# Tuning a minibinder against a Pseudomonas antitoxin domain

The target is a Pseudomonas antitoxin Xre/MbcA/ParS toxin-binding domain-containing protein, possibly just one domain of it: MAPSIANRAVLTALDRKPTEHLTHARIEELSELHVFLLVREGFELTDVQAMIALSELYSSSKLIERITGKPSRPKQGKVAESTTGRLSPIQSAIAFQYAKVLEHATTVFGTLRLAEEWLAKPCRRLDDQSPLDLAGNPVGFQVIENYLERIELGVYQ

The starting design is a 79-residue minibinder: PTREEKVQEAKEGLRELSRIFLEEKVEKGRSEAKTIDRANVAYNILTKDMSEEDKKEVKDQLKKDYEEVKKEVEEEAKQ

Modelled complex:
Amino acid sequence: MAPSIANRAVLTALDRKPTEHLTHARIEELSELHVFLLVREGFELTDVQAMIALSELYSSSKLIERITGKPSRPKQGKVAESTTGRLSPIQSAIAFQYAKVLEHATTVFGTLRLAEEWLAKPCRRLDDQSPLDLAGNPVGFQVIENYLERIELGVYQ
Amino acid sequence: PTREEKVQEAKEGLRELSRIFLEEKVEKGRSEAKTIDRANVAYNILTKDMSEEDKKEVKDQLKKDYEEVKKEVEEEAKQ
């Protein structure tokens, strides 16, 4: 079934890359200083929700609670009420880490499905924790980014 | 278009999007958590410029329509 013109625009917006939902620009076009300033300003919670909605894994993982530090329980079997607000700089940095890891892993592994499998799977090199468990901590995030970079450089060779 | 027409258009659009997302869920075996998240994002996009009263009206209709469409899609999949 062909969606309406307005709904086609919604569907297109839903499929932006993870970091584009947060920064409203392609990350390759932003300096690191510019990203820092956006994080300091704080991301809109609705934009974080849109980033999460890209991923089966993230949608299933209580990421809003991890990012905000507050309990949030979607109603079982019902459309959850939207949450509004602007994240703190610390919360926004954590949200960006999740977005960046998802986006980078998708590039490295080639598909979102493969990235999600890797993110969810316990790894012996990570003390039997999953990459997803590390992504919310800034040190863990760096471990994950370094790992992805090594894979990427090895493949590029 | 009037305010009332814009509200009605959003309600109809969200019902259409809910069907699209729910059909994808059934066809591809996707989780309901992602389906609900996508519906909520669509709601936020379509209502962002509305008053809080109008947002609530659209949200209340979406809750009803989502469950109705879910039942319809699930029944169609059994046939």

Nothing here was measured in a lab: both structures and outcomes are computed predictions.

The site has three parts. Near the target's N-terminus, P3, N7, V10, L11 and L14 meet the binder's helix 1. The target's stretch from T46 to S60 faces helix 2 and the loop before it. Finally, the target's loop from G77 to E81 lies against helices 2 and 3.

Each trial alters the baseline, the best design so far. Numbered positions are the binder's.

## Trial 1: Positions 16, 40 and 42

We begin with E to L at position 16, N to Y at 40 and A to V at 42. On the target, E16 rests against P3 and hydrogen-bonds to N7, N40 bonds to the backbone of A80, and A42 grazes V10.

The trio is predicted to destabilize the complex severely. No reliable binding arrangement emerges. Losing polar anchors may be responsible, but the changes cannot be separated.

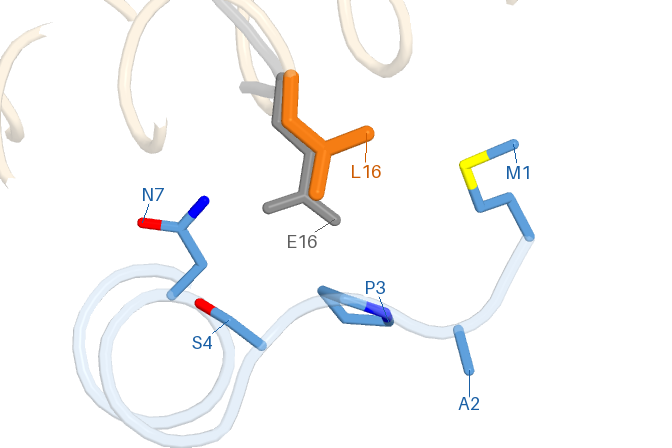
E to L at 16 near target P3 and N7, with the variant overlaid on the earlier pose (old side chain gray, new orange, target blue). In every panel, a dashed line is a polar contact in that particular model; some don't hold up in repeat predictions, and the text doesn't count them.

## Trial 2: Position 67

In helix 3, E goes to Y at position 67, where the glutamate just brushes the target's G77.

Predicted binding is essentially unchanged. The ring reaches target V79, while the binder's N44 slips off target T46. V79 already has binder side chains around it, so another may add little.

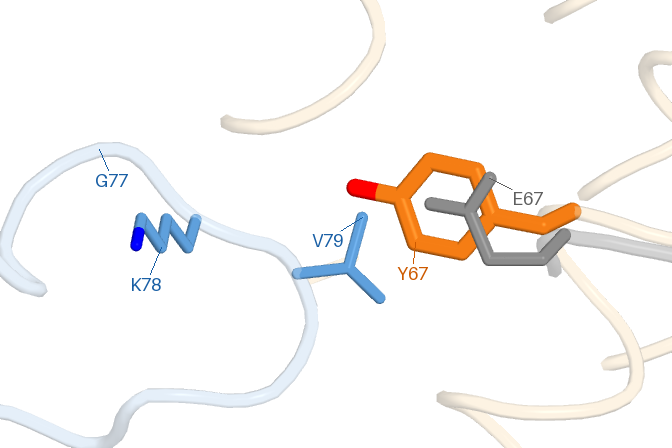
E to Y at 67, with target G77, K78 and V79.

## Trial 3: Position 37

The change is D to N at position 37 in helix 2. The aspartate sits against the target's A53 and hydrogen-bonds to its S59.

This is predicted to strengthen binding, and it becomes the baseline. Asparagine keeps both interactions, though the binder's N44 loosens from target T46. A neutral amide is probably cheaper to bury than a carboxylate, especially near the target's acidic E56.

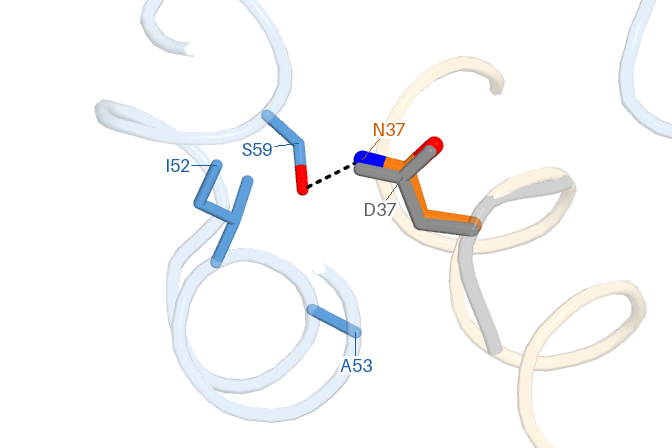
D to N at 37, with target I52, A53 and S59.

## Trial 4: Position 38

Next door, R becomes K at position 38. The arginine lightly touches target L14, D15 and A53.

The swap is predicted to weaken binding, so it is dropped. Lysine settles against L14 and retains the positive charge, and the contacts offer no clear explanation for the loss.

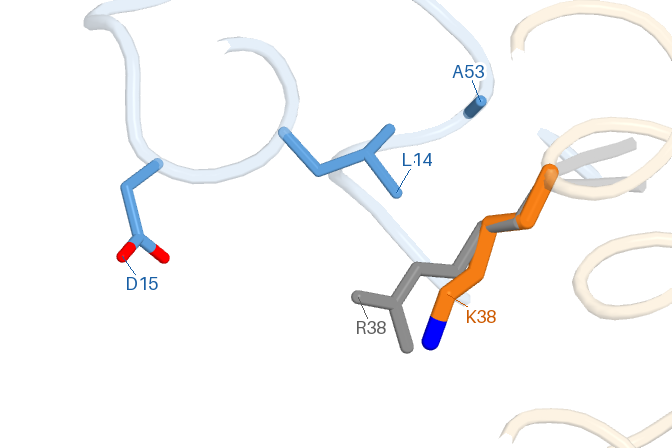
R to K at 38, with target L14, D15 and A53.

## Trial 5: Position 17

In helix 1 we try L to I at position 17, which nestles among the target's N7, V10 and L11.

The complex is predicted to be about as stable as before, and leucine stays. Isoleucine meets the same residues, suggesting that this patch accepts different hydrophobic shapes.

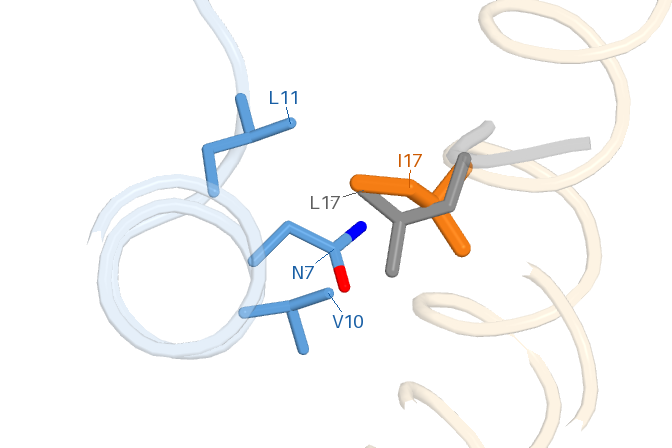
L to I at 17, with target N7, V10 and L11.

## Trial 6: Position 44

Here the change is N to E at position 44, in helix 2. The baseline's asparagine skims target T46, Q49 and S82.

There is no appreciable effect on predicted binding. Glutamate leans on T46 but finds no charged partner, which may explain why.

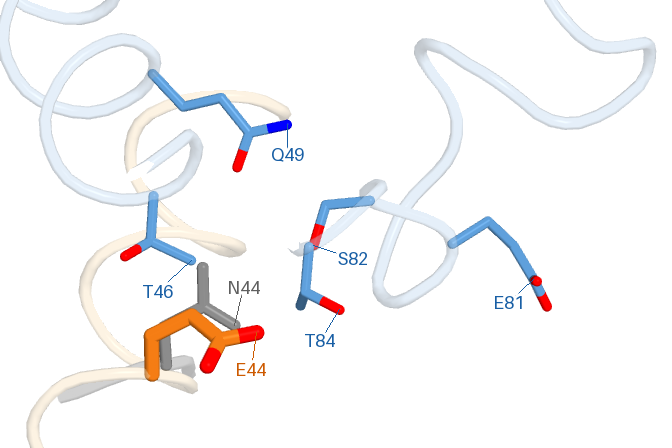
N to E at 44, with target T46, Q49, E81, S82 and T84.

## Trial 7: Position 29

G changes to N at position 29, a loop residue with no lasting target contact.

Predicted stability holds level. Asparagine also stays clear of the target, and it can often adopt the backbone angles that glycine favors in turns.

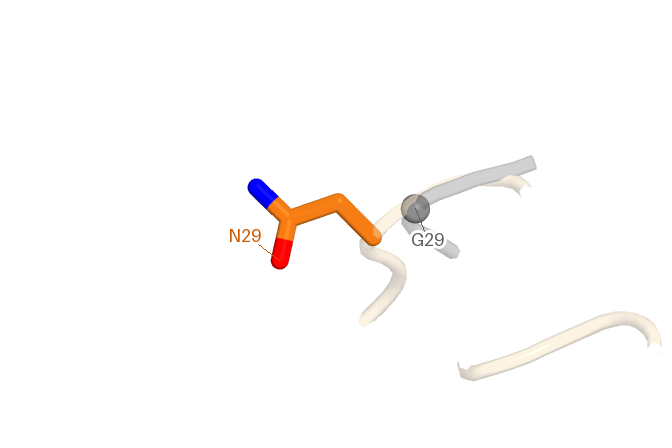
G to N at 29, with no target residue near enough to draw.

## Trial 8: Positions 16, 42 and 45

This trial combines E to Y at position 16, A to P at 42 and I to V at 45. E16 engages target P3 and N7, while I45 and, faintly, A42 touch target V10.

Together they are predicted to weaken binding sharply. Y16 lies along the target's M1 to P3, P42 meets V10, and V45 meets A9 and V10. Meanwhile the binder's G13 and L17 lose their hold on target N7. Either the displaced helix 1 contacts or a proline inside helix 2 could be costly.

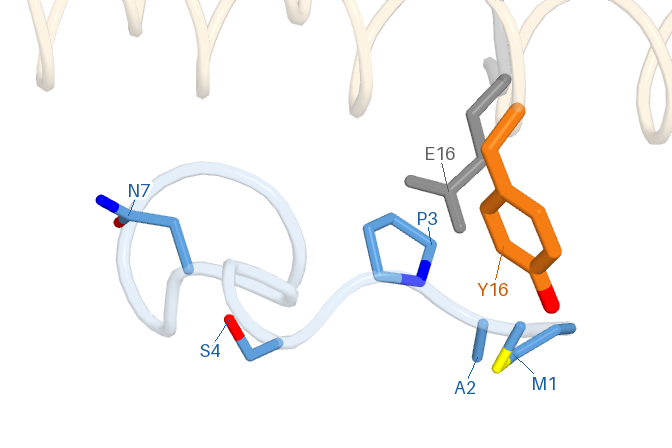
E to Y at 16, with target M1 to S4 and N7.

## Trial 9: Positions 38, 44 and 63

The changes are R to G at position 38, N to S at 44 and K to V at 63. In this baseline all make only glancing target contacts: R38 around L14, N44 around T46, and K63 with V79.

A large destabilization of the complex is predicted. The replacements remain peripheral, and the binder's K34 loses its bond to the backbone of target L54. Glycine and valine are both poorer helix formers than the residues they replace, which may contribute.

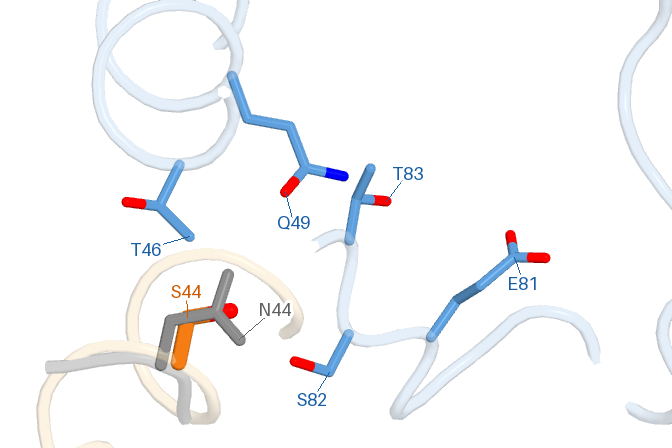
N to S at 44, with target T46, Q49 and E81 to T83.

## Trial 10: Positions 16, 34 and 62

Now come E to K at position 16, K to Q at 34 and L to K at 62. E16 holds target P3 and N7, K34 bonds to the target's L54 backbone and lies against E56, and L62 has no persistent partner.

The set is predicted to weaken binding. Q34 bonds to the target's A53 backbone and touches S55, E56 and S59, while K62 stays clear. K16 only grazes target N7, which also loses its bond to the binder's G13. That is a plausible cause, though not an isolated one.

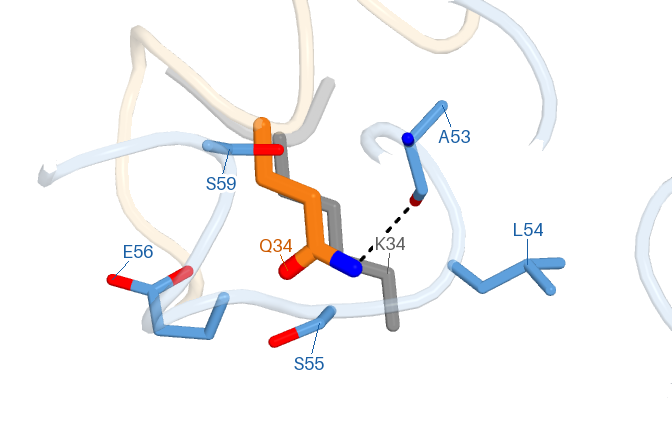
K to Q at 34, with target A53 to E56 and S59.

## Trial 11: Position 16

This time E to M at position 16 is made alone, replacing the glutamate that contacts target P3 and N7.

The change is predicted to destabilize the complex greatly. Methionine reaches for the target's M1, and N7 loses its hydrogen bonds to both position 16 and the binder's G13. Glutamate likely holds helix 1 in place through N7, which fits the losses in trials 1, 8 and 10.

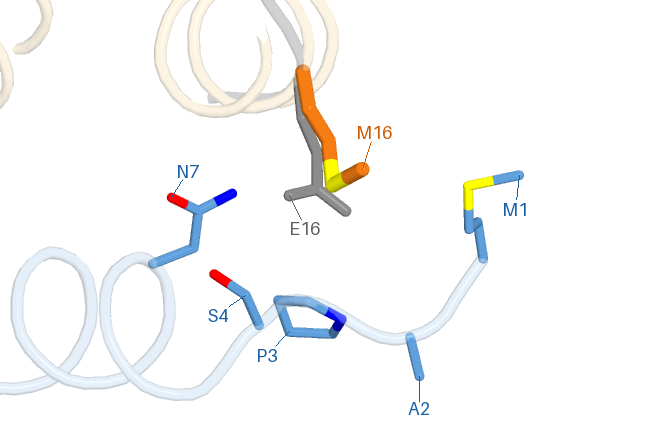
E to M at 16, with target M1 to S4 and N7.

## Trial 12: Position 31

In the loop, S becomes K at position 31. The serine's backbone hydrogen-bonds to the target's E56.

Binding is predicted to weaken drastically, and the binder no longer has a dependable placement. Lysine might seem a natural partner for E56, but this spot probably needs a small residue that sets the loop's shape at the start of helix 2.

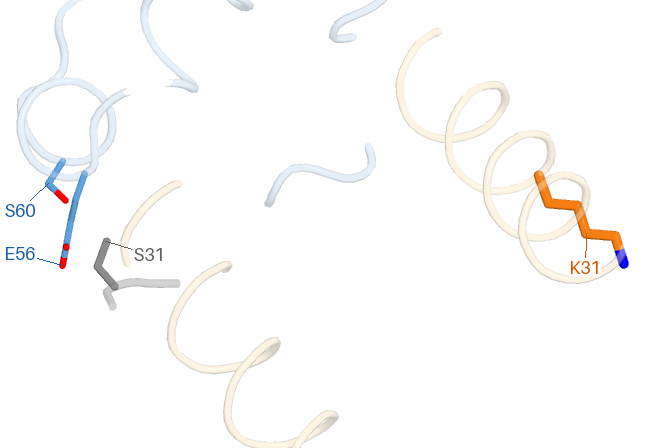
S to K at 31 near target E56 and S60, with the variant overlaid on the earlier pose.

## Trial 13: Position 34

We try K to F at position 34, where lysine bonds to the backbone of target L54 and rests against E56.

Phenylalanine is predicted to stabilize the complex and joins the baseline. Its ring covers target S55, E56 and S59. Elsewhere, the binder's R38 bonds to the target's A53 backbone, and A42 and L46 close onto target V10 and A6. Broad, flat packing seems to outweigh the lost hydrogen bond, even on a polar surface.

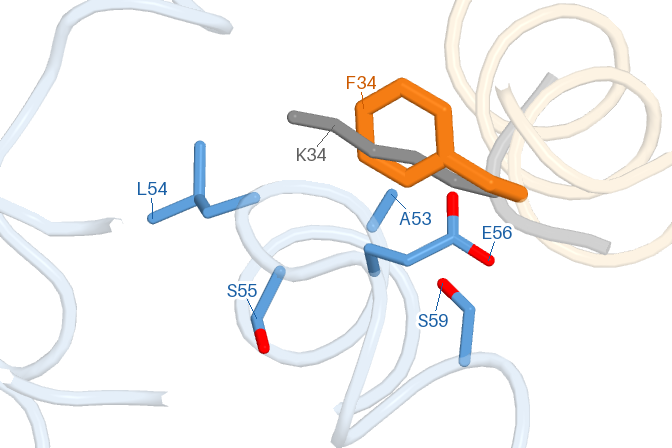
K to F at 34, with target A53 to E56 and S59.

## Trial 14: Positions 33, 38 and 63

This set is A to Y at position 33, R to K at 38 and K to L at 63. On the target, A33 brushes S59, R38 contacts L14 and bonds to A53, and K63 now touches A80 and forms a salt bridge with E81.

The combination is predicted to weaken binding. Y33 merely skims target S59 and K75, K38 keeps only L14, and L63 shifts to V79. The binder's I36 and N40 also let go of target K78. A poorer grip on that loop, including the lost salt bridge, may be the cost.

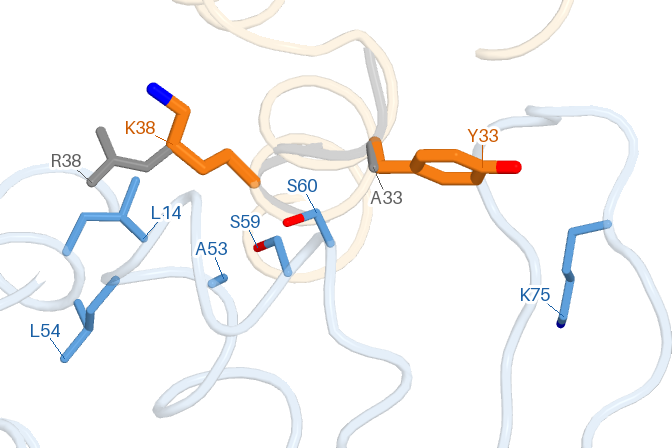
R to K at 38 and A to Y at 33, with target L14, A53, L54, S59, S60 and K75.

## Trial 15: Position 62

In helix 3, L goes to F at position 62. The leucine currently lies against target V79.

Predicted binding hardly moves, and the baseline stands. The ring extends to target A80, but the binder's A42 and L46 ease off target V10 and A6, so gains and losses may cancel.

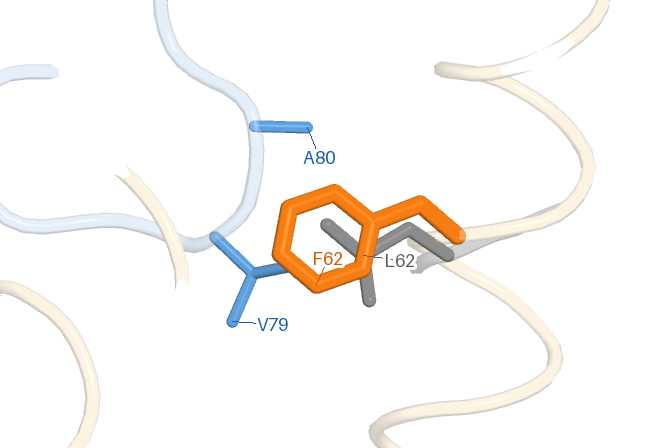
L to F at 62, with target V79 and A80.

## Trial 16: Position 38

R to K at position 38 returns alone, now alongside F34. The arginine contacts target L14 and bonds to the backbone of A53.

Unlike in trial 4, the complex is predicted to be about equally stable. Lysine keeps L14, and the binder's R30 forms a salt bridge with target E56, perhaps offsetting the lost bond. Arginine stays. The result also points toward position 33 or 63 as the trouble in trial 14.

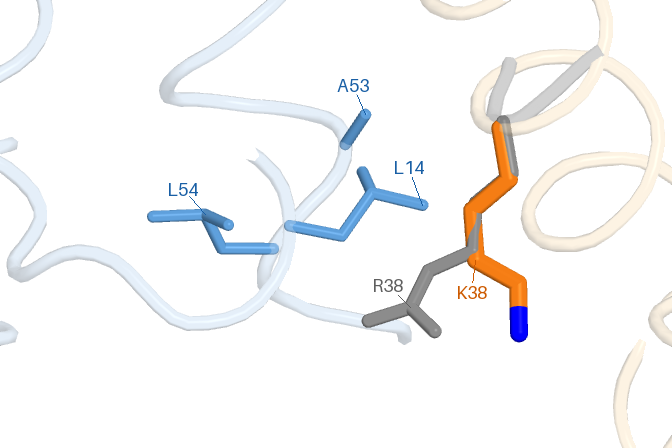
R to K at 38, with target L14, A53 and L54.

## Trial 17: Positions 30, 42 and 62

The changes are R to T at position 30, A to G at 42 and L to F at 62. R30 grazes target E56, A42 sits against target V10, and L62 against target V79.

As a group they are predicted to strengthen binding, and all enter the baseline. T30 settles onto E56, G42 scarcely reaches V10, and F62 spans V79 and A80. Since F62 alone was neutral, the gain presumably involves T30, G42 or the combination.

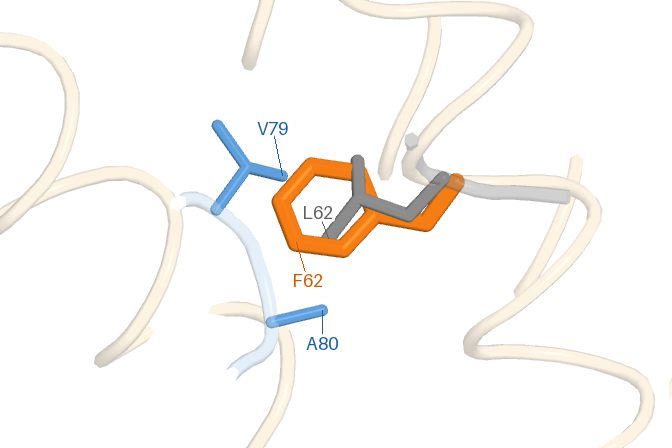
L to F at 62, with target V79 and A80.

## Trial 18: Position 17

We test L to F at position 17, where leucine touches target N7, V10 and L11.

Predicted stability is much the same, so leucine remains. The ring keeps those partners, while the binder's G13 loses its bond to N7 and F21 leaves L11. The patch appears to tolerate extra bulk without rewarding it.

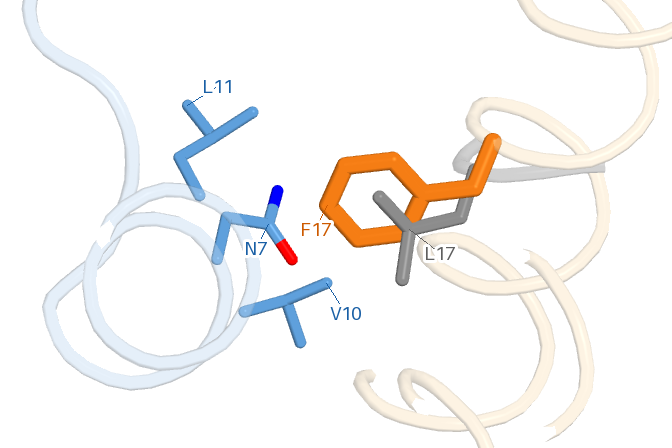
L to F at 17, with target N7, V10 and L11.

## What this target wants

The best design comes from trial 17 and carries T30, F34, N37, G42 and F62. It has a confidently modelled interface and is predicted to bind far more strongly than the start.

Its sequence is: PTREEKVQEAKEGLRELSRIFLEEKVEKGTSEAFTINRANVGYNILTKDMSEEDKKEVKDQFKKDYEEVKKEVEEEAKQ

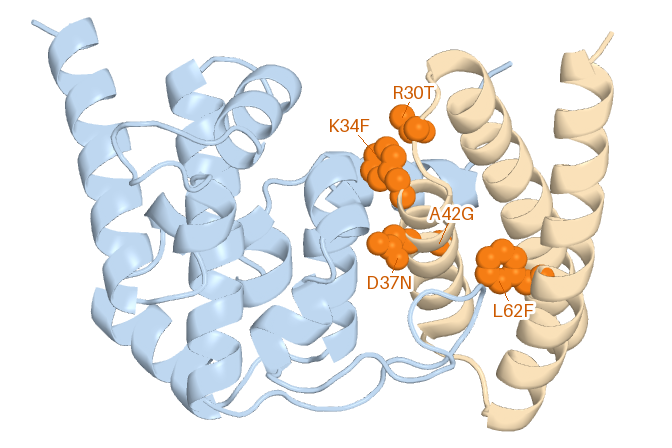
The final complex, with the target pale blue, the binder pale orange and side chains that differ from the start as orange spheres.

At the target's N-terminal helix, the predictions favor glutamate at position 16 to hydrogen-bond with N7. Hydrophobic side chains at 17, 21, 41, 45 and 46 cover the patch formed by A6, V10, L11 and L14. Position 17 accepts leucine, isoleucine or phenylalanine.

In the middle of the site, they favor serine at 31 by target E56, an aromatic ring at 34 across S55, E56 and S59, and a neutral amide at 37 bonding to S59. Arginine is the safer choice at 38.

At the target's K78 to E81 loop, the favored design uses N40 for backbone hydrogen bonds, I36, F62 and Y66 to surround V79, and K63 to pair with E81. Most of these were never tested alone.

The predictions argue against replacing E16 or putting lysine at 31, and more tentatively against proline or glycine substitutions at 42 and 38, respectively. Extra contact at the edges, as at 44 and 67, brings no predicted gain.